Engineer: The target is an 8-oxo-dGTP diphosphatase from Oscillospiraceae, and the binder is a 69-residue helical minibinder.

Target sequence: MCSVSAAILYQHQKLLIGQRKAGDSCPLLWEFPGGKQESNETAERCVVRECREELGIVVKPLSVCYRTVYAYPDRTVRLIFFFVKKVCGKEQTYVHNKLLWVPPDKLKQYSFCPANHELIYKLSHTSLDIFEKIFGD

Starting binder: SREAREAAEDPAVRDVVRDMFEDLRAGRRKLDDPDERILFAFAFYVIKEAGMASSEELDEIARLLRAAQ

This is the structural model for those sequences.
Amino acid sequence: MCSVSAAILYQHQKLLIGQRKAGDSCPLLWEFPGGKQESNETAERCVVRECREELGIVVKPLSVCYRTVYAYPDRTVRLIFFFVKKVCGKEQTYVHNKLLWVPPDKLKQYSFCPANHELIYKLSHTSLDIFEKIFGD
Amino acid sequence: SREAREAAEDPAVRDVVRDMFEDLRAGRRKLDDPDERILFAFAFYVIKEAGMASSEELDEIARLLRAAQ
């Protein structure tokens, strides 16, 4: 079983999503940026590291948004999605084909990897007031 | 800045910042990209705010940042 940490960034009433490249698994599908936890790495350290590596930004984890376990035919993946606050940098397309900032209620207009479908439902039905409370300290 | 102080309190941010400077010290990272230079300036501020380095270590890091450009 492998573990993945992913980042939910919220700015200006929008969430950041990234389109996977054609050569990747789930090619051209959308995702929240993130990656596989390394040996001896906490889920929090993983999400900070992955945002640095994939987006070129530094983030601070705020809280866990969602956890799930997804069974692919060849493996089981444990996924942890964090609400994260950007503290430095401007996001870059180091590993993604595109990055988009999308209002939560428009997330359903994009095709996501199957492991994310329950999360998309949750986020698309979450009011902006809740996001503002989480991120608006 | 307030963001740097909040980041300096977060263990995950501190760990990643430490790794960034280890990569720089080992020569695995160059700072020829302006966006990378901004991130490393922020990381240096975090190291200082968190008390993660002696004044001698801060001087070393400052020299590494200048040399890597």
């Amino acid at each position: 079983m492998c573990s993945v940490s992913a980042a939910i960034l919220y700015q200006h009433q929008k969430l950041l999503i990234g389109q996977r490249k054609a050569g990747d698994s789930c090619p051209l599908l959308w995702e929240f940026p993130g990656g596989k936890q390394e040996s001896n790495e906490t889920a929090e350290r993983c999400v900070v590291r992955e945002c640095r590596e994939e987006l070129g930004i530094v983030v601070k984890p705020l809280s866990v948004c969602y956890r799930t376990v997804y069974a692919y035919p060849d493996r089981t993946v444990r996924l942890i999605f964090f609400f994260v606050k950007k503290v430095c940098g401007k996001e870059q397309t180091y590993v993604h084909n595109k990055l988009l900032w999308v209002p939560p209620d428009k997330l359903k207009q994009y095709s996501f990897c199957p492991a994310n479908h329950e999360l998309i439902y949750k986020l698309s039905h979450t009011s902006l007031d809740i996001f503002e409370k989480i991120f608006g300290d | 800045s307030r963001e740097a102080r909040e980041a300096a309190e977060d263990p995950a941010v501190r760990d990643v910042v430490r790794d960034m400077f280890e990569d720089l010290r080992a020569g695995r990272r160059k700072l020829d990209d302006p966006d990378e230079r901004i991130l490393f300036a922020f990381a240096f501020y975090v190291i200082k705010e968190a008390g993660m380095a002696s004044s001698e270590e801060l001087d070393e890091i400052a020299r590494l940042l200048r040399a890597a450009q």

What is the site like?

Analyst: It spans an arginine-rich helix, strands bearing valines and lysines, and nearby loops. Every structure and outcome here comes from computed predictions, with no affinity measured. Each variant is compared with the reference, the best design up to that point.

Engineer: Binder Val13, in helix 2, rests against target Lys60. What happens with Val13 to Gly?

Analyst: The calculation strongly disfavors it, so the starting design remains the reference. No reliable placement of the binder emerges. Glycine removes the side chain and tends to loosen helices, and either effect could be responsible.

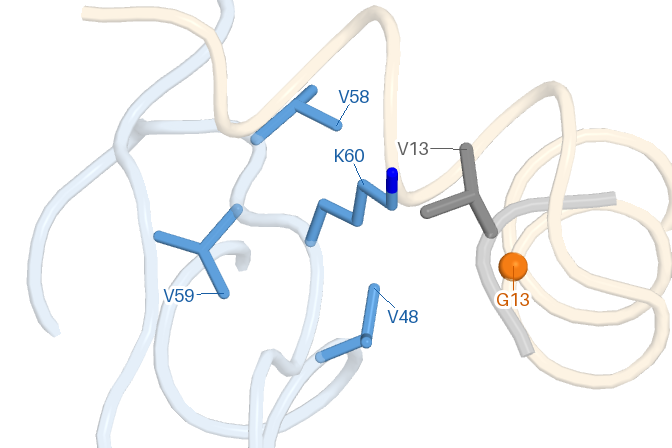
Val13 to Gly, overlaid on the earlier design's pose, with the old side chain in gray, the new residue in orange and target Val48, Val58, Val59 and Lys60 in blue. Only one of the repeated predictions is pictured each time, with dashes for its possible hydrogen bonds; the text counts only contacts that most of the models share.

Engineer: Binder Ile38, in helix 3, only grazes target Cys88. How does Ile38 to Gln fare?

Analyst: It is disfavored, and isoleucine stays. Glutamine makes the same marginal contact, so the contacts don't explain the decline.

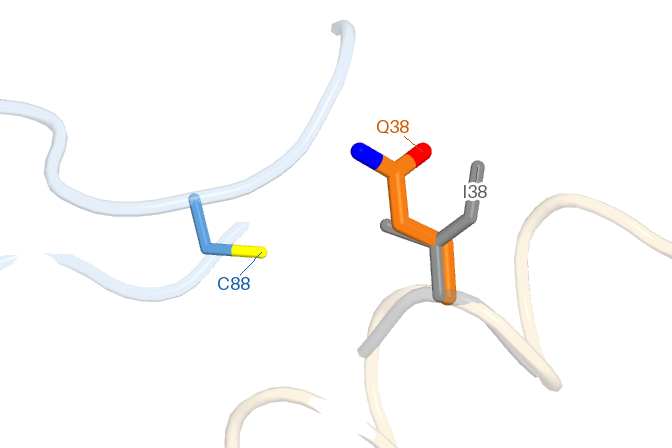
Ile38 to Gln beside target Cys88.

Engineer: What about Asp10 to Ser? That aspartate sits in the binder loop after helix 1, against target Lys60.

Analyst: This variant is favored and becomes the reference. Ser10 only brushes target Lys60 and Pro61, while binder Glu9 gains a salt bridge to Lys60. Binder Leu39 loses its packing against target Arg52. A smaller, neutral residue may leave the lysine freer to pair with Glu9.

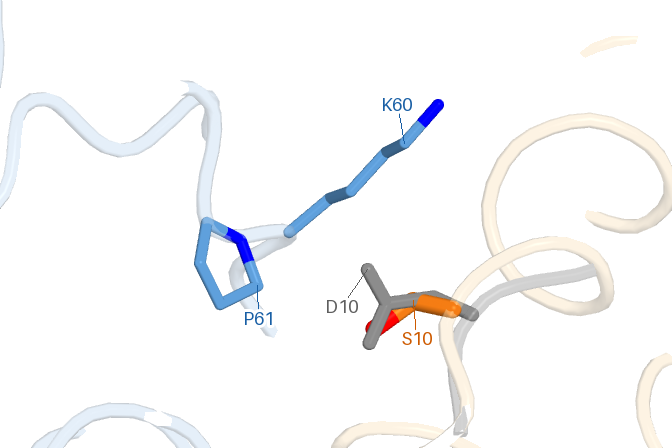
Asp10 to Ser with target Lys60 and Pro61.

Engineer: With that serine in light contact with target Lys60 and Pro61, what does Ser10 to Trp do?

Analyst: It is heavily disfavored, so serine is retained. Tryptophan lies against target Lys60, Pro61 and Leu62, but the salt bridge from binder Glu9 disappears. Binder Glu6 switches from target Lys85 to Lys60, and binder Val13 loses contact with target Val48. The bulky ring seems to gain its contacts at its neighbors' expense.

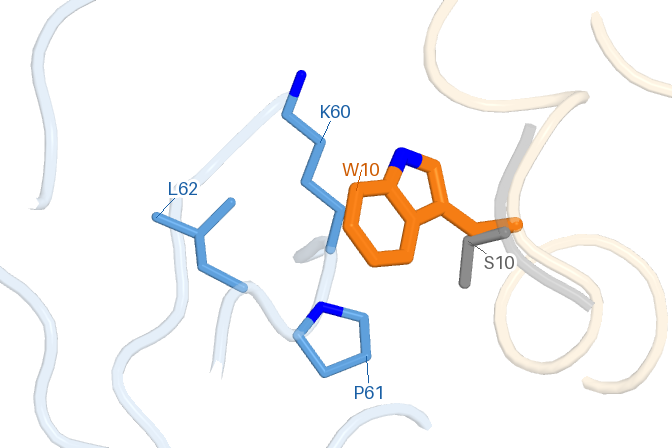
Ser10 to Trp with target Lys60, Pro61 and Leu62.

Engineer: Binder Ala4, in helix 1, has no consistent contact with the target. How does Ala4 to Val compare?

Analyst: The calculation favors it, and Val4 joins Ser10 in the reference. Valine makes no consistent contact either, but binder Arg2 gains a salt bridge to target Asp137, and binder Glu3 settles against target Val87. The effect is presumably indirect, perhaps a shift in how helix 1 sits.

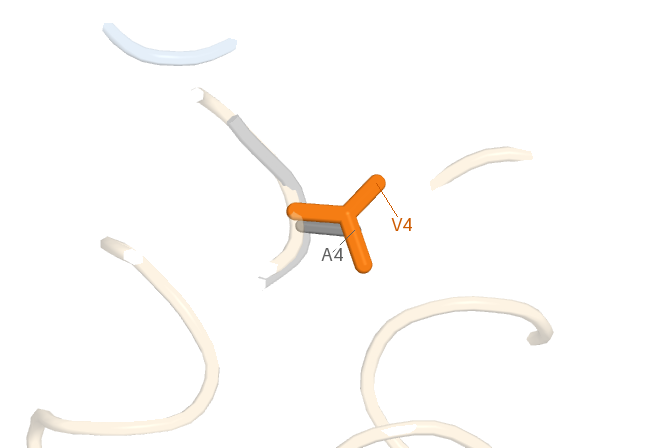
Ala4 to Val, with no target residue near enough to draw.

Engineer: Binder Phe42, in helix 3, lies against target Val58, Val87 and Cys88. What comes of Phe42 to Thr?

Analyst: It is strongly disfavored, and phenylalanine stays. The prediction no longer settles on a bound arrangement. Threonine is probably too short and polar to cover that nonpolar patch.

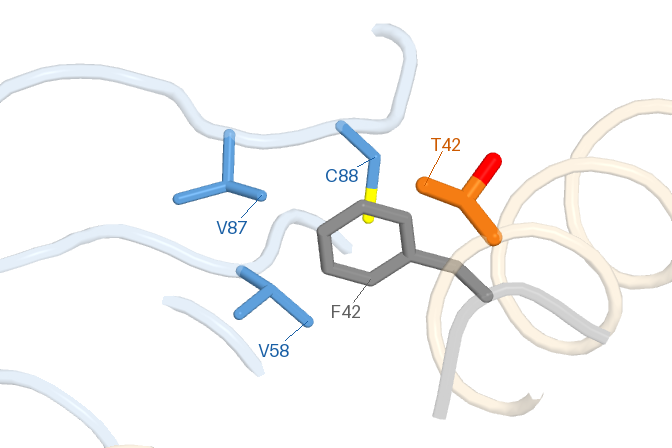
Phe42 to Thr with target Val58, Val87 and Cys88.

Engineer: And Ile38 to Pro, at the helix 3 position that skims target Cys88?

Analyst: That is disfavored by a wide margin and is dropped. Proline still skims Cys88, but binder Arg2 loses its salt bridge to target Asp137, and binder Asp35 its hydrogen bond to target Gln92. Lacking a backbone amide hydrogen, proline may distort the helix, which would fit a larger penalty than glutamine's.

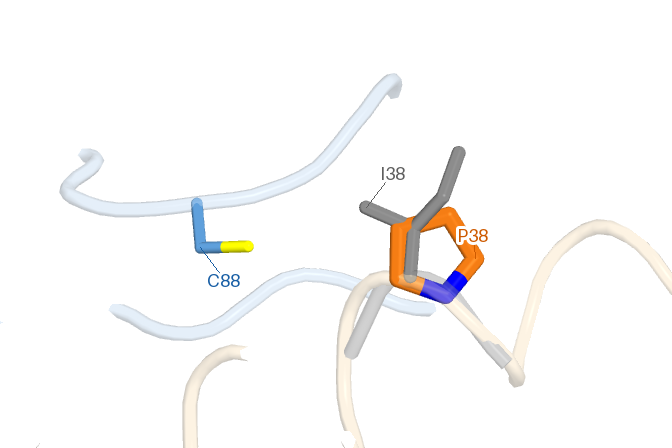
Ile38 to Pro beside target Cys88.

Engineer: Suppose Glu6 to Tyr comes with Val13 to Ile. In the reference, Glu6 in helix 1 forms a salt bridge with target Lys85, and Val13 touches target Val48.

Analyst: The pair is strongly disfavored, and neither is kept. Tyr6 has a backbone hydrogen bond to target Lys60 and contacts Lys60, Lys85 and Val87, while Ile13 reaches target Val48, Val58, Val59 and Lys60. However, the salt bridges from binder Glu6 and Arg2 are gone, as is binder Glu3's packing. The added contacts may not repay those losses, though neither substitution can be blamed alone.

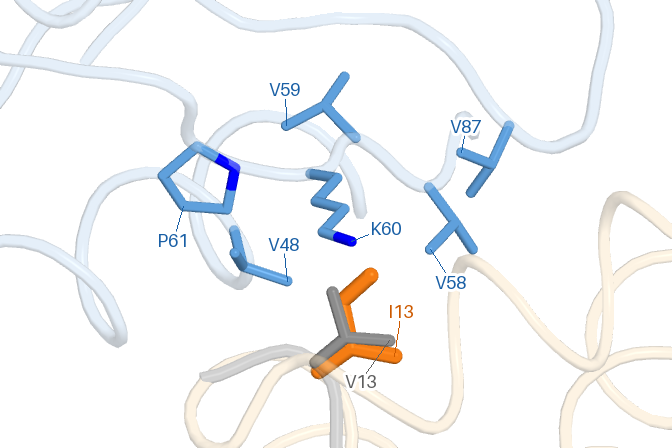
Val13 to Ile among target Val48, Val58, Val59, Lys60, Pro61 and Val87.

Engineer: What about Glu6 to Phe with Leu39 to Met? Glu6 pairs with target Lys85, and Leu39, in helix 3, meets target Arg52, Gly56 and Cys88 in this reference.

Analyst: The calculation sharply disfavors the combination, and the reference stands. Phe6 makes the same contacts as the tyrosine, again without the salt bridge. Met39 lies against target Ile57, Val58 and Cys88, and binder Asp35 loses its hydrogen bond to target Gln92. Losing the Lys85 pairing is a plausible cause common to both variants, but methionine may contribute.

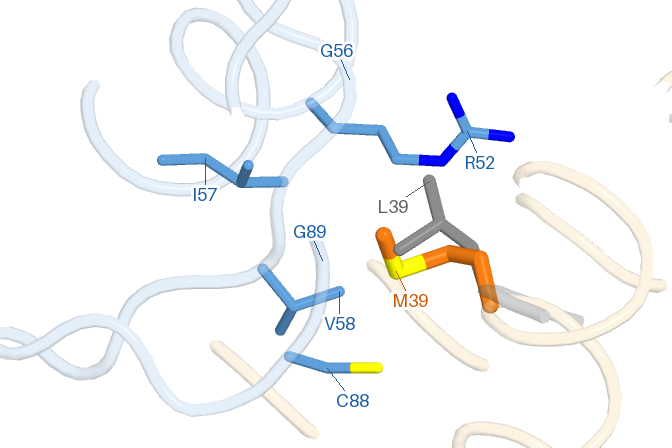
Leu39 to Met with target Arg52, Gly56, Ile57, Val58, Cys88 and Gly89.

Engineer: Binder Asp19, in helix 2, forms a salt bridge with target Arg45, and binder Phe42 covers target Val58, Val87 and Cys88. How do Asp19 to Ala and Phe42 to Met do together?

Analyst: They are heavily disfavored and are not carried forward. There is no dependable model of the complex to inspect. Alanine cannot form the salt bridge and methionine lacks the ring's broad face, so either loss could matter.

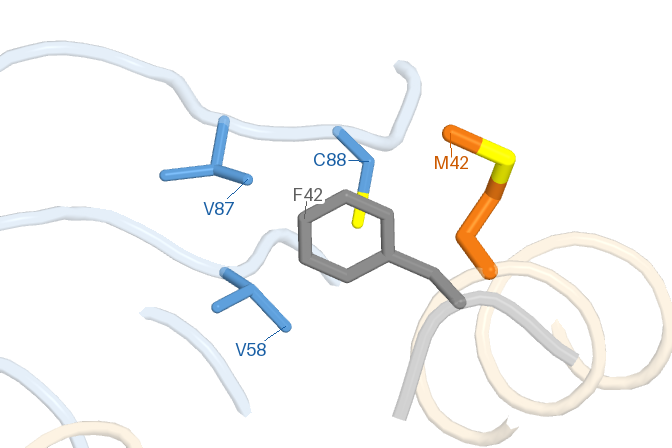
Phe42 to Met with target Val58, Val87 and Cys88.

Engineer: What if that partner of target Arg45 changes alone, as Asp19 to Glu?

Analyst: The result is essentially unchanged, so aspartate stays. Glutamate forms the same salt bridge, suggesting that the flexible arginine accommodates either length of acid.

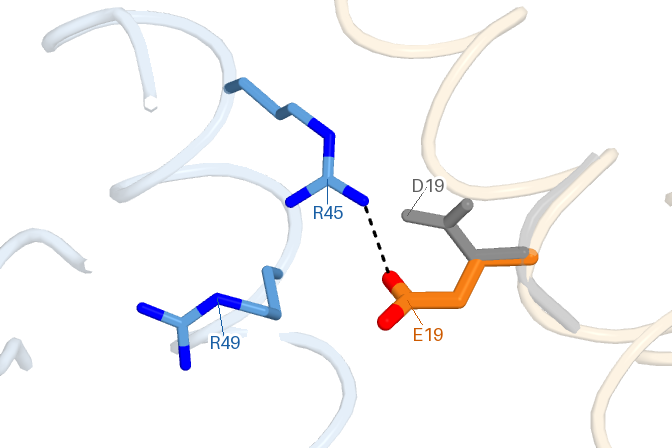
Asp19 to Glu with target Arg45 and Arg49.

Engineer: Consider Val13 to Leu with Phe40 to Leu. Val13 sits against target Val48, while Phe40, in helix 3, hardly reaches target Arg52.

Analyst: This variant is strongly disfavored, leaving the reference as it is. The binder's position becomes uncertain. Leucine may crowd the space at position 13, or removing Phe40 may weaken the binder's own core, and the pair doesn't separate those possibilities.

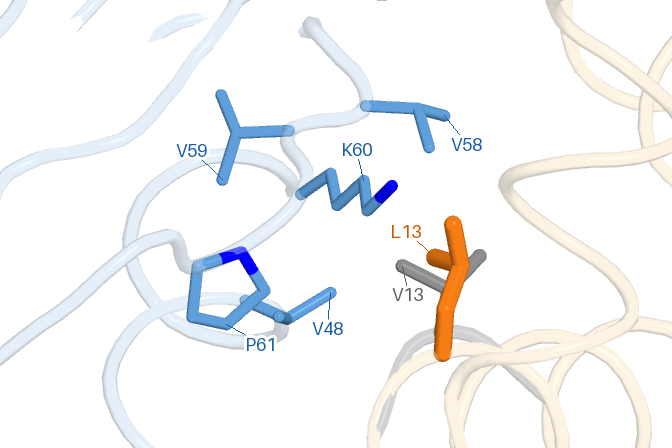
Val13 to Leu among target Val48, Val58, Val59, Lys60 and Pro61.

Engineer: How about Arg29 to Glu with Asp35 to Asn? Arg29, in a binder loop, lies near the similarly charged target Arg52, and Asp35, in helix 3, hydrogen-bonds to target Gln92.

Analyst: The calculation favors the pair, and both enter the reference. Glu29 forms a salt bridge with Arg52. Asn35 rests against Gln92 and hydrogen-bonds to target Tyr94 and the backbone of target Gly56, while binder Asp33 also gains a hydrogen bond to Tyr94. Turning repulsion into attraction probably helps, as may an amide that can donate hydrogen bonds, but the credit cannot be divided.

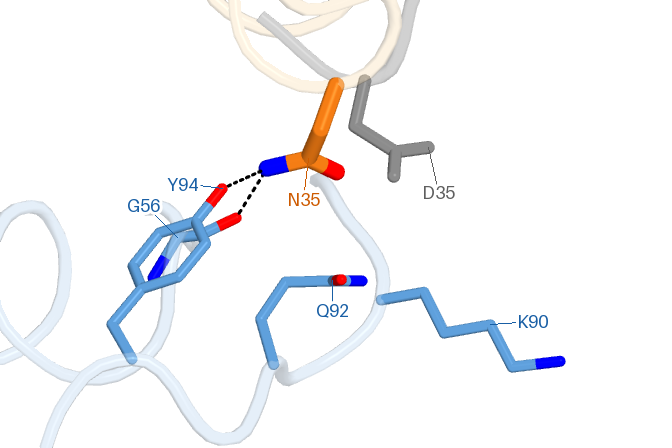
Asp35 to Asn with target Gly56, Lys90, Gln92 and Tyr94.

Engineer: Binder Glu6 now pairs with target Lys85 while lying near target Asp137, another acid, and binder Leu39 contacts target Gly56 and Cys88. What follows from Glu6 to Asn with Leu39 to Arg?

Analyst: They are disfavored by a large margin, and both are discarded. No trustworthy bound structure is predicted. Asparagine gives up the charge that pairs with Lys85, and arginine brings positive charge to a largely nonpolar spot near target Arg52. Either could be the cause.

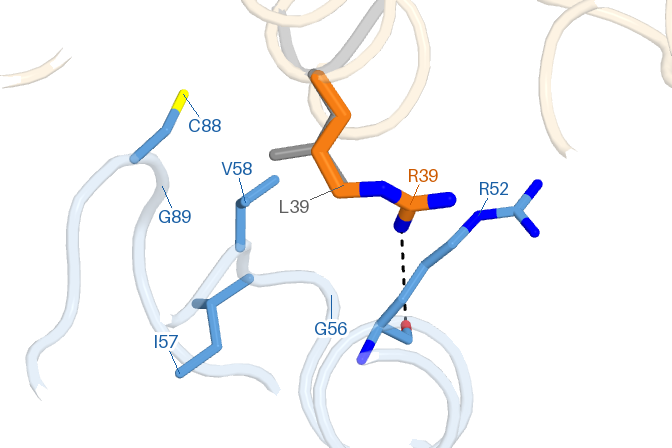
Leu39 to Arg with target Arg52, Gly56, Ile57, Val58, Cys88 and Gly89.

Engineer: Binder Pro11 begins helix 2 and has no lasting target contact. Does Pro11 to Glu matter?

Analyst: It comes out about level, so proline remains. Glutamate finds no steady partner either, which probably explains the tolerance.

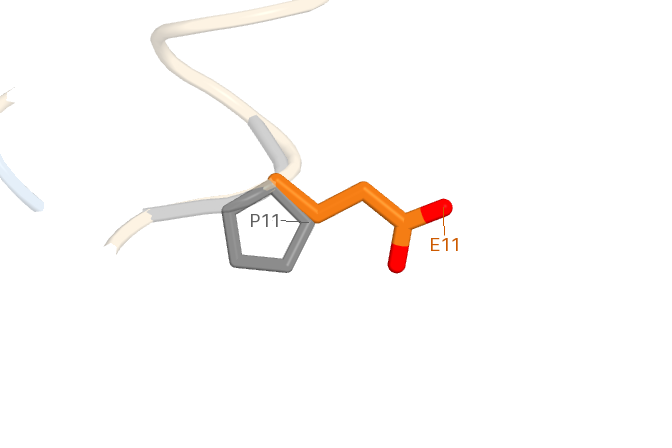
Pro11 to Glu, with no target residue close enough to show.

Engineer: And Pro11 to Glu together with Val13 to Thr, replacing the valine that touches target Val48?

Analyst: The calculation has no clear preference, and the reference holds. Glu11 still lacks a partner, Thr13 hydrogen-bonds to the backbone of target Val59, and binder Asn35 loses its bond to target Tyr94. The gains and losses may roughly cancel.

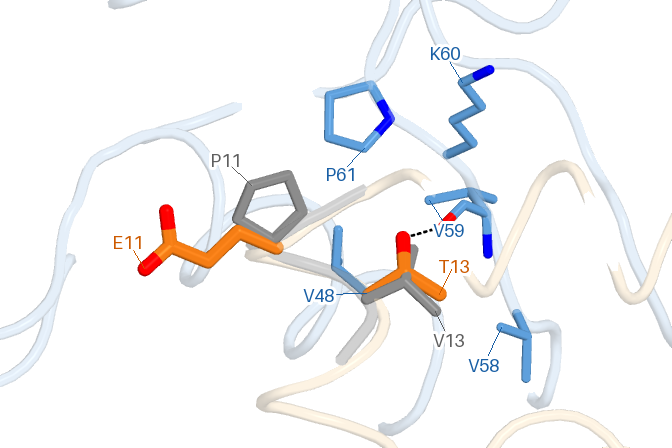
Val13 to Thr and Pro11 to Glu, with target Val48, Val58, Val59, Lys60 and Pro61.

Engineer: What does Val13 to Thr do by itself, starting from that same contact with target Val48?

Analyst: It is neither favored nor disfavored, so valine stays. Threonine again bonds to the backbone of target Val59. It shares valine's size and branching, so it probably fits the same space, trading nonpolar contact for a hydrogen bond.

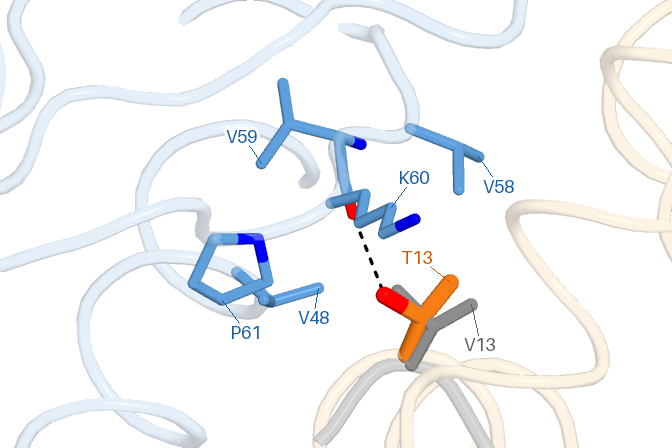
Val13 to Thr among target Val48, Val58, Val59, Lys60 and Pro61.

Engineer: Which design is best overall?

Analyst: The one carrying Ala4 to Val, Asp10 to Ser, Arg29 to Glu and Asp35 to Asn. It is strongly favored over the start, and its interface is predicted with confidence.

Final binder: SREVREAAESPAVRDVVRDMFEDLRAGREKLDDPNERILFAFAFYVIKEAGMASSEELDEIARLLRAAQ

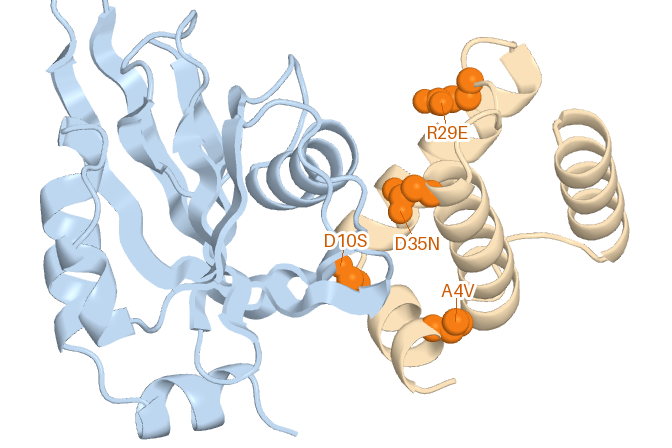
The final complex, with the target in pale blue, the binder in pale orange and side chains that differ from the start as orange spheres.

Engineer: So what does this target want from a binder?

Analyst: The predictions favor acids facing its positive charges: binder Glu6 at target Lys85, Glu9 at Lys60, Asp or Glu at position 19 opposite Arg45, and Glu29 and Glu36 at Arg52. Binder Asn35, favored together with Glu29, adds hydrogen bonds to target Gly56 and Tyr94.

They also favor keeping the nonpolar contacts, with binder Phe42 over target Val58, Val87 and Cys88, binder Leu39 beside it, and a valine-sized residue, Val or Thr, at position 13. Binder Val16 and Met20 lie against the target helix, though no variant tests them. Serine suits position 10, and valine at position 4 appears to help indirectly.

The substitutions to avoid, by these predictions, are glycine at 13, tryptophan at 10, threonine at 42, and glutamine or proline at 38. Replacing Glu6 or Leu39, or enlarging Val13, also looks unfavorable, although that evidence comes only from paired substitutions. Extra packing is not favored in the variants where it comes with the loss of existing salt bridges.